Scientist: The target is the copper chaperone PCu(A)C from Aurantimonadaceae: MFGRIAPLLATTATLLAQSSIGLSAGTQEPQRSAEVVVEHADLIISSNSDDPSLEGYLVIWNGTDQSTSITDMRSSAFEEITFVQTVKTKGEARVVVQETLSIPAHSELLMRPGGVFLSIDPGKLALRVGEQVSLEILYANGTSAEVAAMIKPDGAALEDHHHGMPQTGRP

The starting nanobody, numbered sequentially, is: QVQLVESGGGLVQAGDSLRLSCAASGRTSRILQMGWFRQAPGKERERVASIITIGGYTDYADSVKGRFTISRDNAKRTLYLQMNTLKPEDTAVYYCAAWTTYGDDYWGQGTQVTVSS

Predicted structure:
């Protein structure tokens, strides 16, 4: 799926972390979460049209030993949130709707315009750049998470500090 | 419902440039992808370029890469195709198309581009 596959390493690291949790070596790199965590959430709003739309770009880390799936996402700020994916077939890029988003064990989902992202209809609510909105993420195991997402203008830089790099501190 | 209206076609000479516009109206907030297609006489309609997200992941047919640029002005709800270094082979009716989150597709009526040698 998307993100890194880090199968039994995090299980081994979890067991080692259970042995060594609380040992502060001063220079030890921060351990990436052993849970499912939303590490970043940005929403990009279209320019000041009469019928604006938003696209969502989250970074979600699955630090567990199990694959997880996002089955729904909701917000009182929005009419509709849809999972979408850019796929390339025979050299042609096409956006397709996805019903769920899967994140393998010990992997991240990094949302990007050329990959997976959220398509959002804000409905009639007036939203402004710089506002935060709450997103509720529902997982297949029946748990949920609530995260704050920042509304950014069209053309804003997307978060990429976790993509392609271990979570061992800043490079 | 979405309506798409192309403009900017015409007769030009090889080597010239031309800019097509596609004005979108109606419920445009659920458009996921827009694109330009073309159909020359006696040929099947072919993809020219598409743009997928706000601020624009773009994709081009090989025959137009480096010569054509798709872009989008979200505030004006307008799609553009900048066509540079035009060749007689680019002669076609050019269509704007859009696809929504609901699986609907919408097409304009087309605008003729004719490139004489």
């Amino acid at each position: 799926m998307f993100g890194r596959i880090a199968p039994l390493l995090a299980t081994t690291a979890t067991l080692l972390a259970q042995s060594s949790i609380g040992l502060s070596a001063g220079t030890q790199e921060p351990q990436r979460s052993a849970e499912v965590v939303v590490e970043h959430a940005d929403l990009i709003i279209s320019s000041n049209s009469d019928d604006p739309s938003l696209e969502g770009y989250l970074v979600i880390w699955n630090g567990t030993d199990q694959s997880t799936s996002i089955t729904d996402m909701r917000s009182s700020a929005f009419e509709e949130i849809t999972f979408v994916q850019t796929v390339k077939t025979k050299g042609e890029a096409r956006v397709v709707v996805q019903e769920t988003l899967s994140i393998p064990a010990h992997s991240e989902l990094l949302m990007r315009p050329g990959g997976v992202f959220l398509s959002i209809d804000p409905g009639k609510l007036a939203l402004r750049v710089g506002e935060q909105v709450s997103l509720e993420i529902l997982y297949a195991n029946g748990t949920s998470a609530e995260v704050a997402a920042m509304i950014k203008p069209d053309g804003a830089a997307l978060e990429d500090h976790h993509h392609g790099m271990p979570q061992t501190g800043r490079p | 419902q979405v309506q798409l209206v192309e403009s900017g076609g015409g007769l030009v000479q090889a080597g010239d440039s031309l800019r097509l516009s596609c004005a979108a109206s109606g419920r445009t907030s659920r458009i996921l992808q827009m694109g330009w297609f073309r159909q020359a006489p006696g040929k099947e309609r072919e993809r020219v370029a598409s743009i997928i997200t706000i601020g624009g992941y773009t994709d081009y047919a090989d025959s137009v890469k480096g010569r054509f640029t798709i872009s989008r002005d979200n505030a004006k709800r307008t799609l553009y195709l900048q066509m540079n270094t035009l060749k007689p082979e680019d002669t076609a009716v050019y269509y704007c198309a859009a696809w929504t989150t609901y699986g609907d597709d919408y097409w304009g009526q087309g605008t003729q581009v004719t490139v004489s040698s």

Colleague: Every structure and outcome here is a computational prediction, with no assay behind it.

Scientist: Is the Leu32→Ile variant, in CDR1, a stronger binder than the starting design?

Colleague: Yes, it is predicted to be stronger, and it becomes the baseline. Leucine packs against target Val84 and Val95, while isoleucine keeps Val95 and trades Val84 for Phe117. Branching nearer the backbone may suit this hydrophobic patch. Binder Tyr102 also gains packing against target Glu80.

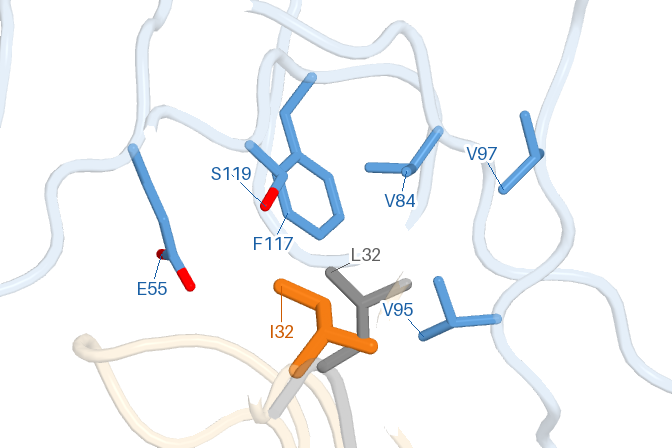
Leu32→Ile near target Val84, Val95 and Phe117, with the old side chain gray, the new one orange and target residues blue. In every panel, a dashed line is a polar contact in that particular model; only those that persist from model to model count as bonds in the text.

Scientist: Is complex formation favoured or disfavoured by Ser29→Ala, also in CDR1?

Colleague: Neither, in the prediction, so the baseline stays. Both residues hydrogen-bond to target Asp51 through their backbone, which probably makes the hydroxyl dispensable here.

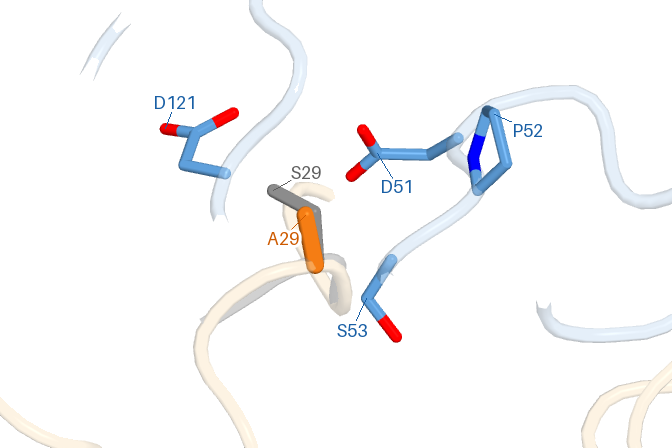
Ser29→Ala beside target Asp51 and Asp121.

Scientist: Does Asp59→Ala, in CDR2, strengthen or weaken the complex?

Colleague: It weakens the modelled complex greatly. Aspartate forms a salt bridge with target Lys88 and a hydrogen bond to the backbone of Ala93. Alanine merely rests against Glu92 and Ala93, so losing those polar bonds is the likely cost.

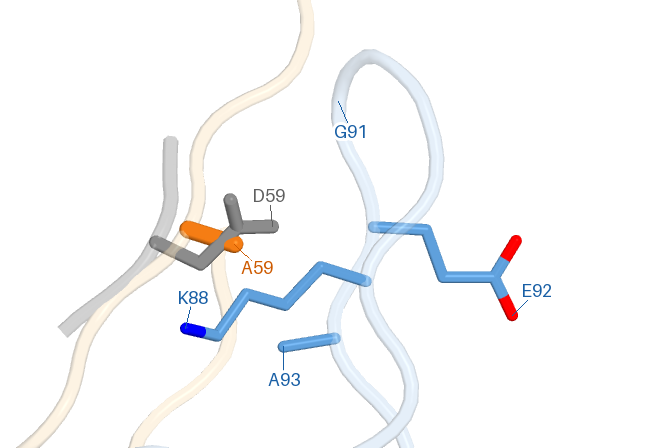
Asp59→Ala with target Lys88, Glu92 and Ala93.

Scientist: Is the CDR2 variant Tyr57→Phe a stronger binder than the baseline?

Colleague: No, it is predicted to be equivalent, and tyrosine stays. Either ring lies against target Thr86, Pro113 and Gly114, suggesting that the hydroxyl adds little.

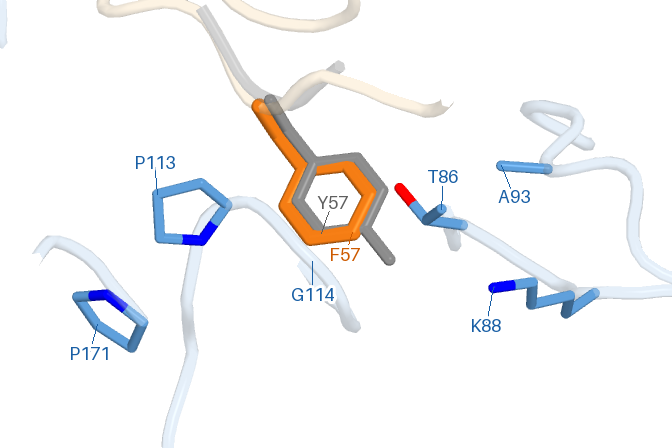
Tyr57→Phe near target Thr86, Pro113 and Gly114.

Scientist: Does Thr101→Asp, in CDR3, favour complex formation?

Colleague: It is strongly disfavoured in the prediction. Threonine only grazes target Thr82, Val84, Val97 and Ser119. Aspartate packs against Thr82 and Ser119 and hydrogen-bonds to the latter, but binder Ile32 loses target Phe117. Partly burying a charge near valines may cost more than the new bond repays.

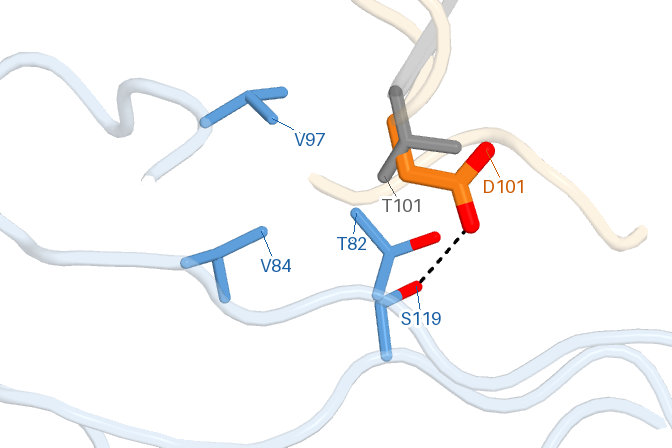
Thr101→Asp among target Thr82, Val84, Val97 and Ser119.

Scientist: Does Ile54→Thr, in CDR2, strengthen or weaken the complex?

Colleague: It is predicted to weaken it. Isoleucine packs against target Ile44, Ile45, Ser46, Leu54, Glu55 and Asp154, and its backbone hydrogen-bonds to Glu55. Threonine keeps the Glu55 contacts and hydrogen-bonds to Asp154, but gives up the remaining packing. A polar bond seems a poor exchange for that hydrophobic contact.

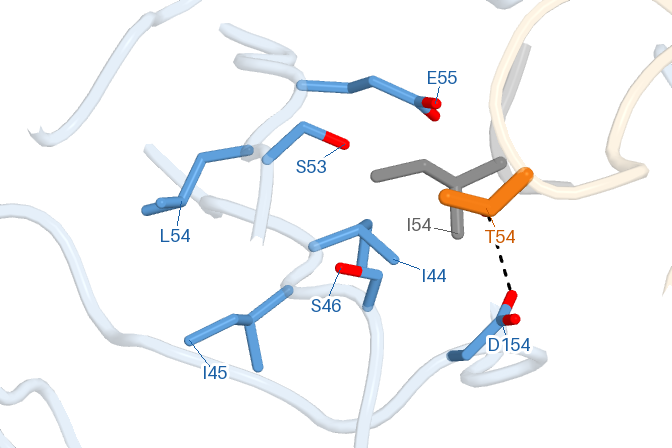
Ile54→Thr near target Ile44, Leu54, Glu55 and Asp154.

Scientist: Is the Ile54→Val variant a stronger binder than the baseline?

Colleague: No, its computed binding is weaker. Valine retains target Ile44, Ser46 and Glu55, including the backbone bond, but no longer packs against Ile45, Leu54 or Asp154. Being nonpolar is apparently not enough without isoleucine's reach.

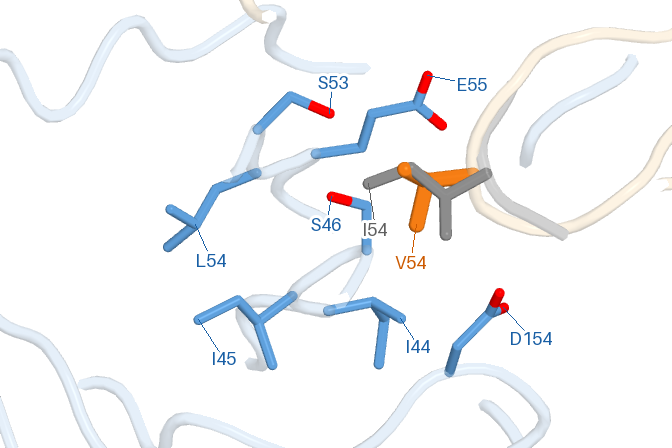
Ile54→Val near target Ile44, Ser46, Leu54 and Glu55.

Scientist: Is complex formation favoured or disfavoured by Tyr102→Arg, in CDR3?

Colleague: Favoured, the prediction says, and this variant becomes the baseline, carrying Ile32 with it. Tyrosine packs against target Glu80 and hydrogen-bonds to it, whereas arginine forms a salt bridge. Binder Arg27 and Arg30 also gain salt bridges with target Glu79, and binder Ser29 gains a hydrogen bond to target Asp121. Positive charge appears to suit this acidic patch.

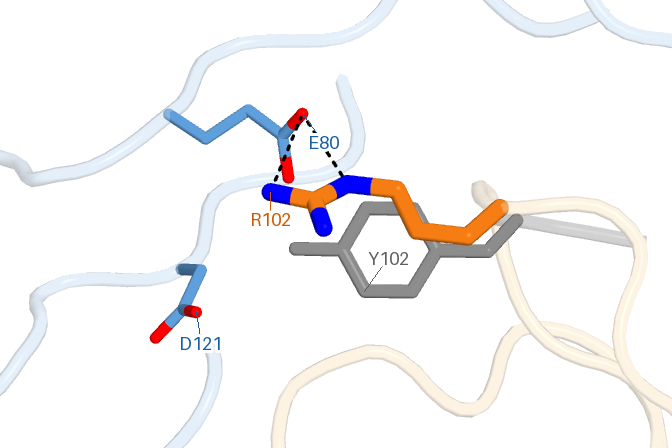
Tyr102→Arg with target Glu80 and Asp121.

Scientist: Does Ile54→Ala strengthen or weaken that complex?

Colleague: It weakens it in the model. Alanine touches target Glu55 and Phe117, but loses Ile44, Ser46, Leu54, Asp154 and the backbone bond to Glu55. Binder Ile52 and Thr53 lose packing too, so a methyl group may be too small to hold the loop in place.

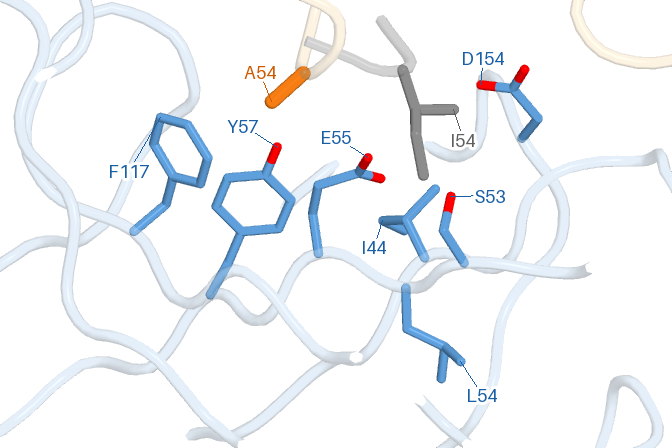
Ile54→Ala near target Ile44, Leu54, Glu55 and Phe117.

Scientist: Is the CDR2 variant Thr53→Leu a stronger binder than the baseline?

Colleague: No, it is predicted to be far weaker. Threonine nestles against target Glu55, Pro113 and Phe117, while leucine makes no lasting contact. Binder Ile54 also loses its backbone bond to Glu55 and its packing against target Ser46 and Asp154. The larger side chain may displace the loop.

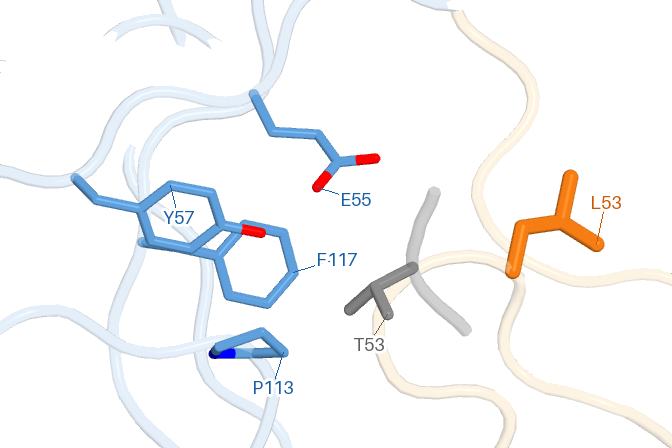
Thr53→Leu near target Glu55, Pro113 and Phe117.

Scientist: Does Thr53→Gln favour or disfavour complex formation?

Colleague: The prediction disfavours it. Glutamine only brushes target Ser53 and Glu55, giving up threonine's packing. Since polar and nonpolar replacements both lose ground, threonine's compact shape is probably what matters.

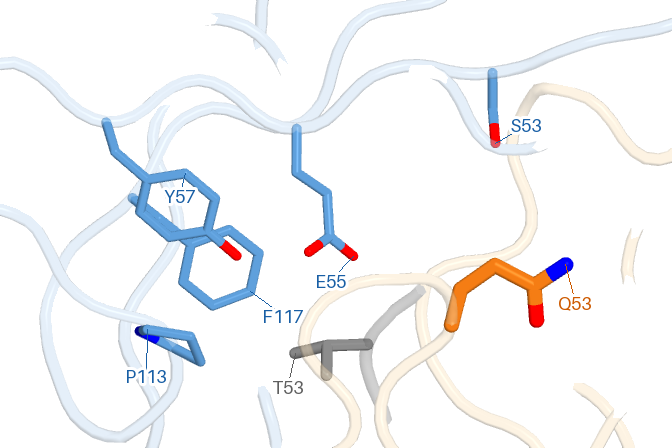
Thr53→Gln near target Ser53, Glu55, Pro113 and Phe117.

Scientist: What does Arg102→Asn do to the strength of the complex?

Colleague: It is expected to weaken it. Asparagine, shorter and neutral, loses the salt bridge to target Glu80 and finds no stable partner. Elsewhere, the bridge from binder Asp59 to target Lys88 also disappears, which may contribute.

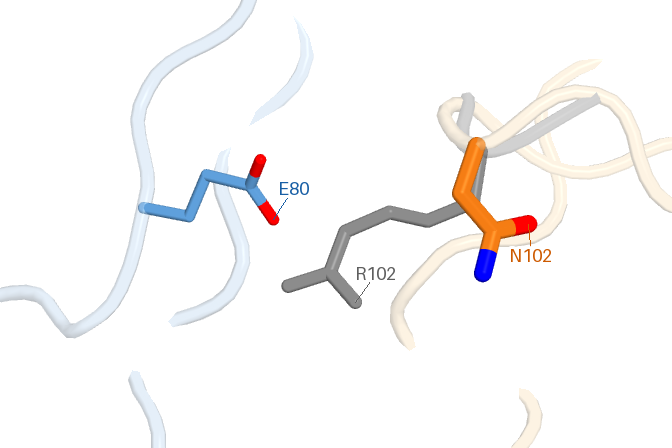
Arg102→Asn beside target Glu80.

Scientist: Is the CDR1 variant Arg27→Glu a stronger binder than the baseline?

Colleague: No, its predicted binding is much weaker. Arginine forms salt bridges with target Asp51, Glu79 and Asp121, while glutamate scarcely reaches Asp51. Binder Arg30 loses its bridge to Glu79 as well. These carboxylates presumably repel an added negative charge.

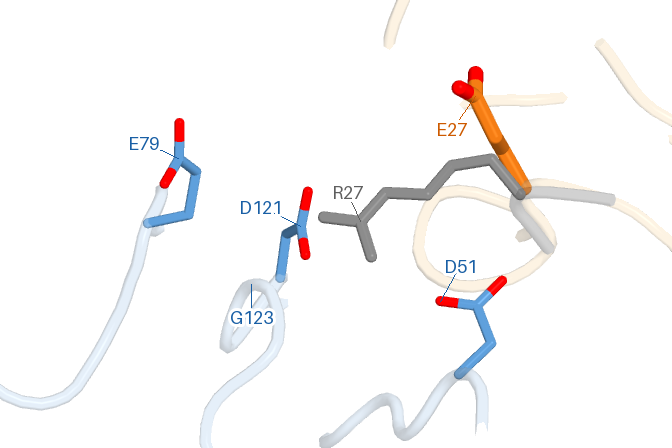
Arg27→Glu near target Asp51, Glu79 and Asp121.

Scientist: Is complex formation favoured or disfavoured by Arg27→Gln?

Colleague: Disfavoured in the model, though less severely than with glutamate. Glutamine likewise loses the salt bridges and only skims target Asp51. That suggests the positive charge itself helps, and reversing it adds a further penalty.

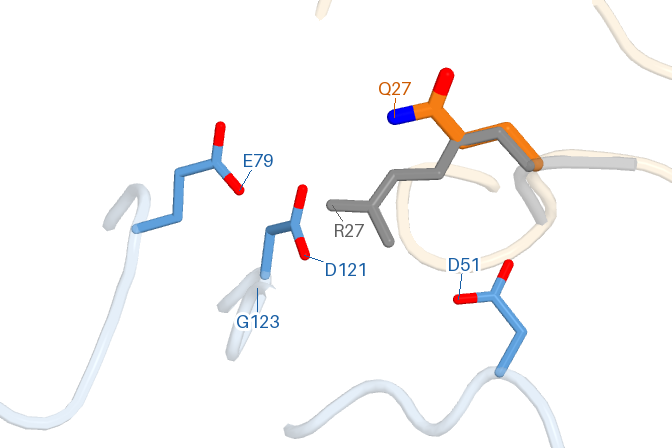
Arg27→Gln near target Asp51, Glu79 and Asp121.

Scientist: Does Ile54→Tyr strengthen or weaken the complex?

Colleague: It weakens the predicted complex greatly. Tyrosine keeps most of isoleucine's contacts and adds a hydrogen bond to the backbone of target Ser46, but loses target Leu54. Meanwhile, binder Ile52 loses target Phe117, and binder Thr53 loses target Glu55 and Pro113. The ring may fit only by pushing its neighbours away.

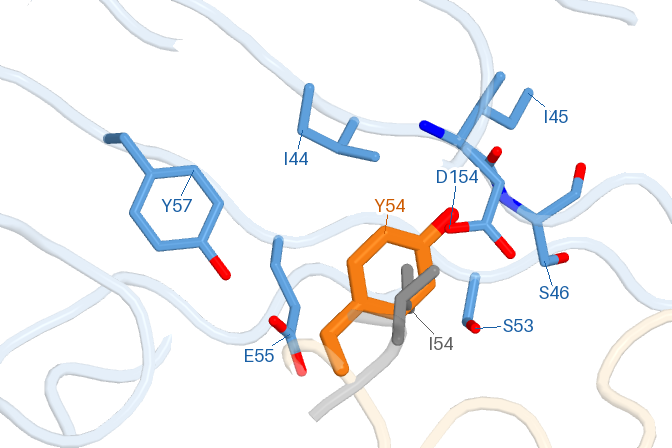
Ile54→Tyr near target Ile44, Ser46, Glu55 and Asp154.

Scientist: Is the CDR1 variant Gly26→Leu a stronger binder than the baseline?

Colleague: No, it is computed to be weaker. Glycine hardly meets target Asp51, and leucine has no persistent contact. Yet binder Arg27 loses its bridge to target Glu79, and binder Thr28 and Ser29 lose hydrogen bonds to target Asp51 and Asp121, respectively. Glycine may permit a loop shape that positions these residues.

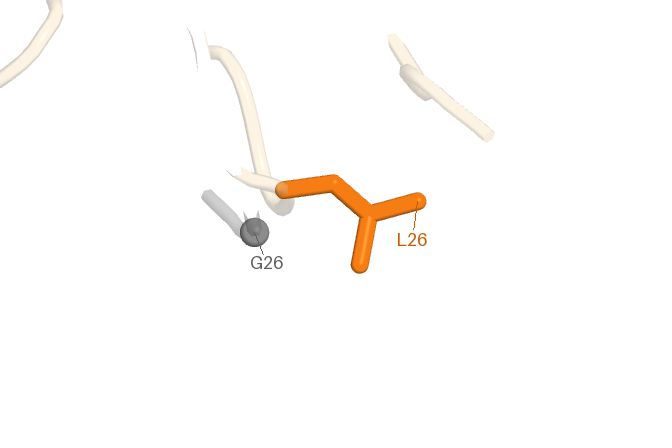
Gly26→Leu, with no target residue close enough to be drawn.

Scientist: Which design is best overall?

Colleague: The one carrying Leu32→Ile and Tyr102→Arg, which is predicted to bind better than the start, with a confidently modelled interface: QVQLVESGGGLVQAGDSLRLSCAASGRTSRIIQMGWFRQAPGKERERVASIITIGGYTDYADSVKGRFTISRDNAKRTLYLQMNTLKPEDTAVYYCAAWTTRGDDYWGQGTQVTVSS

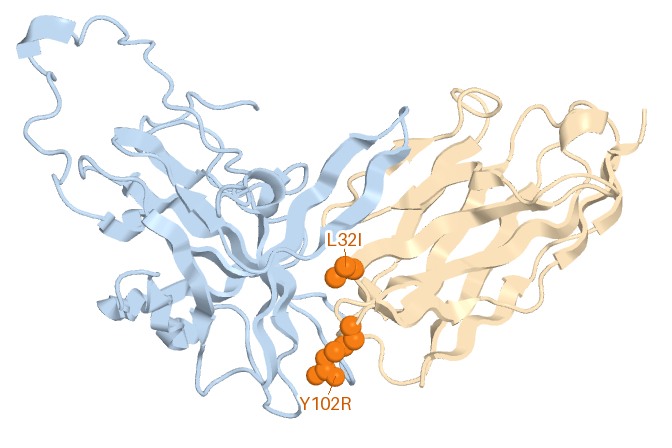
The final complex, with the target pale blue, the binder pale orange and the side chains that differ from the start as orange spheres.

Scientist: So what does this target want from a binder?

Colleague: The predictions favour positive charge facing the target's acidic Asp51, Glu79, Glu80 and Asp121. Binder Arg27 and Arg102 supply it, along with Arg30, although no variant tests that residue. Target Lys88 calls for the opposite charge, from binder Asp59.

For packing, they favour isoleucine at binder position 32, against target Val95, and at 54, against target Ile44 and Leu54, with compact threonine at 53. Either tyrosine or phenylalanine serves at 57, and glycine at 26 seems to support CDR1.

They argue against removing those charges, placing an acid at 27 or 101, enlarging 26 or 53, or making 54 smaller or aromatic. An extra hydrogen bond does not appear to compensate for disturbed packing.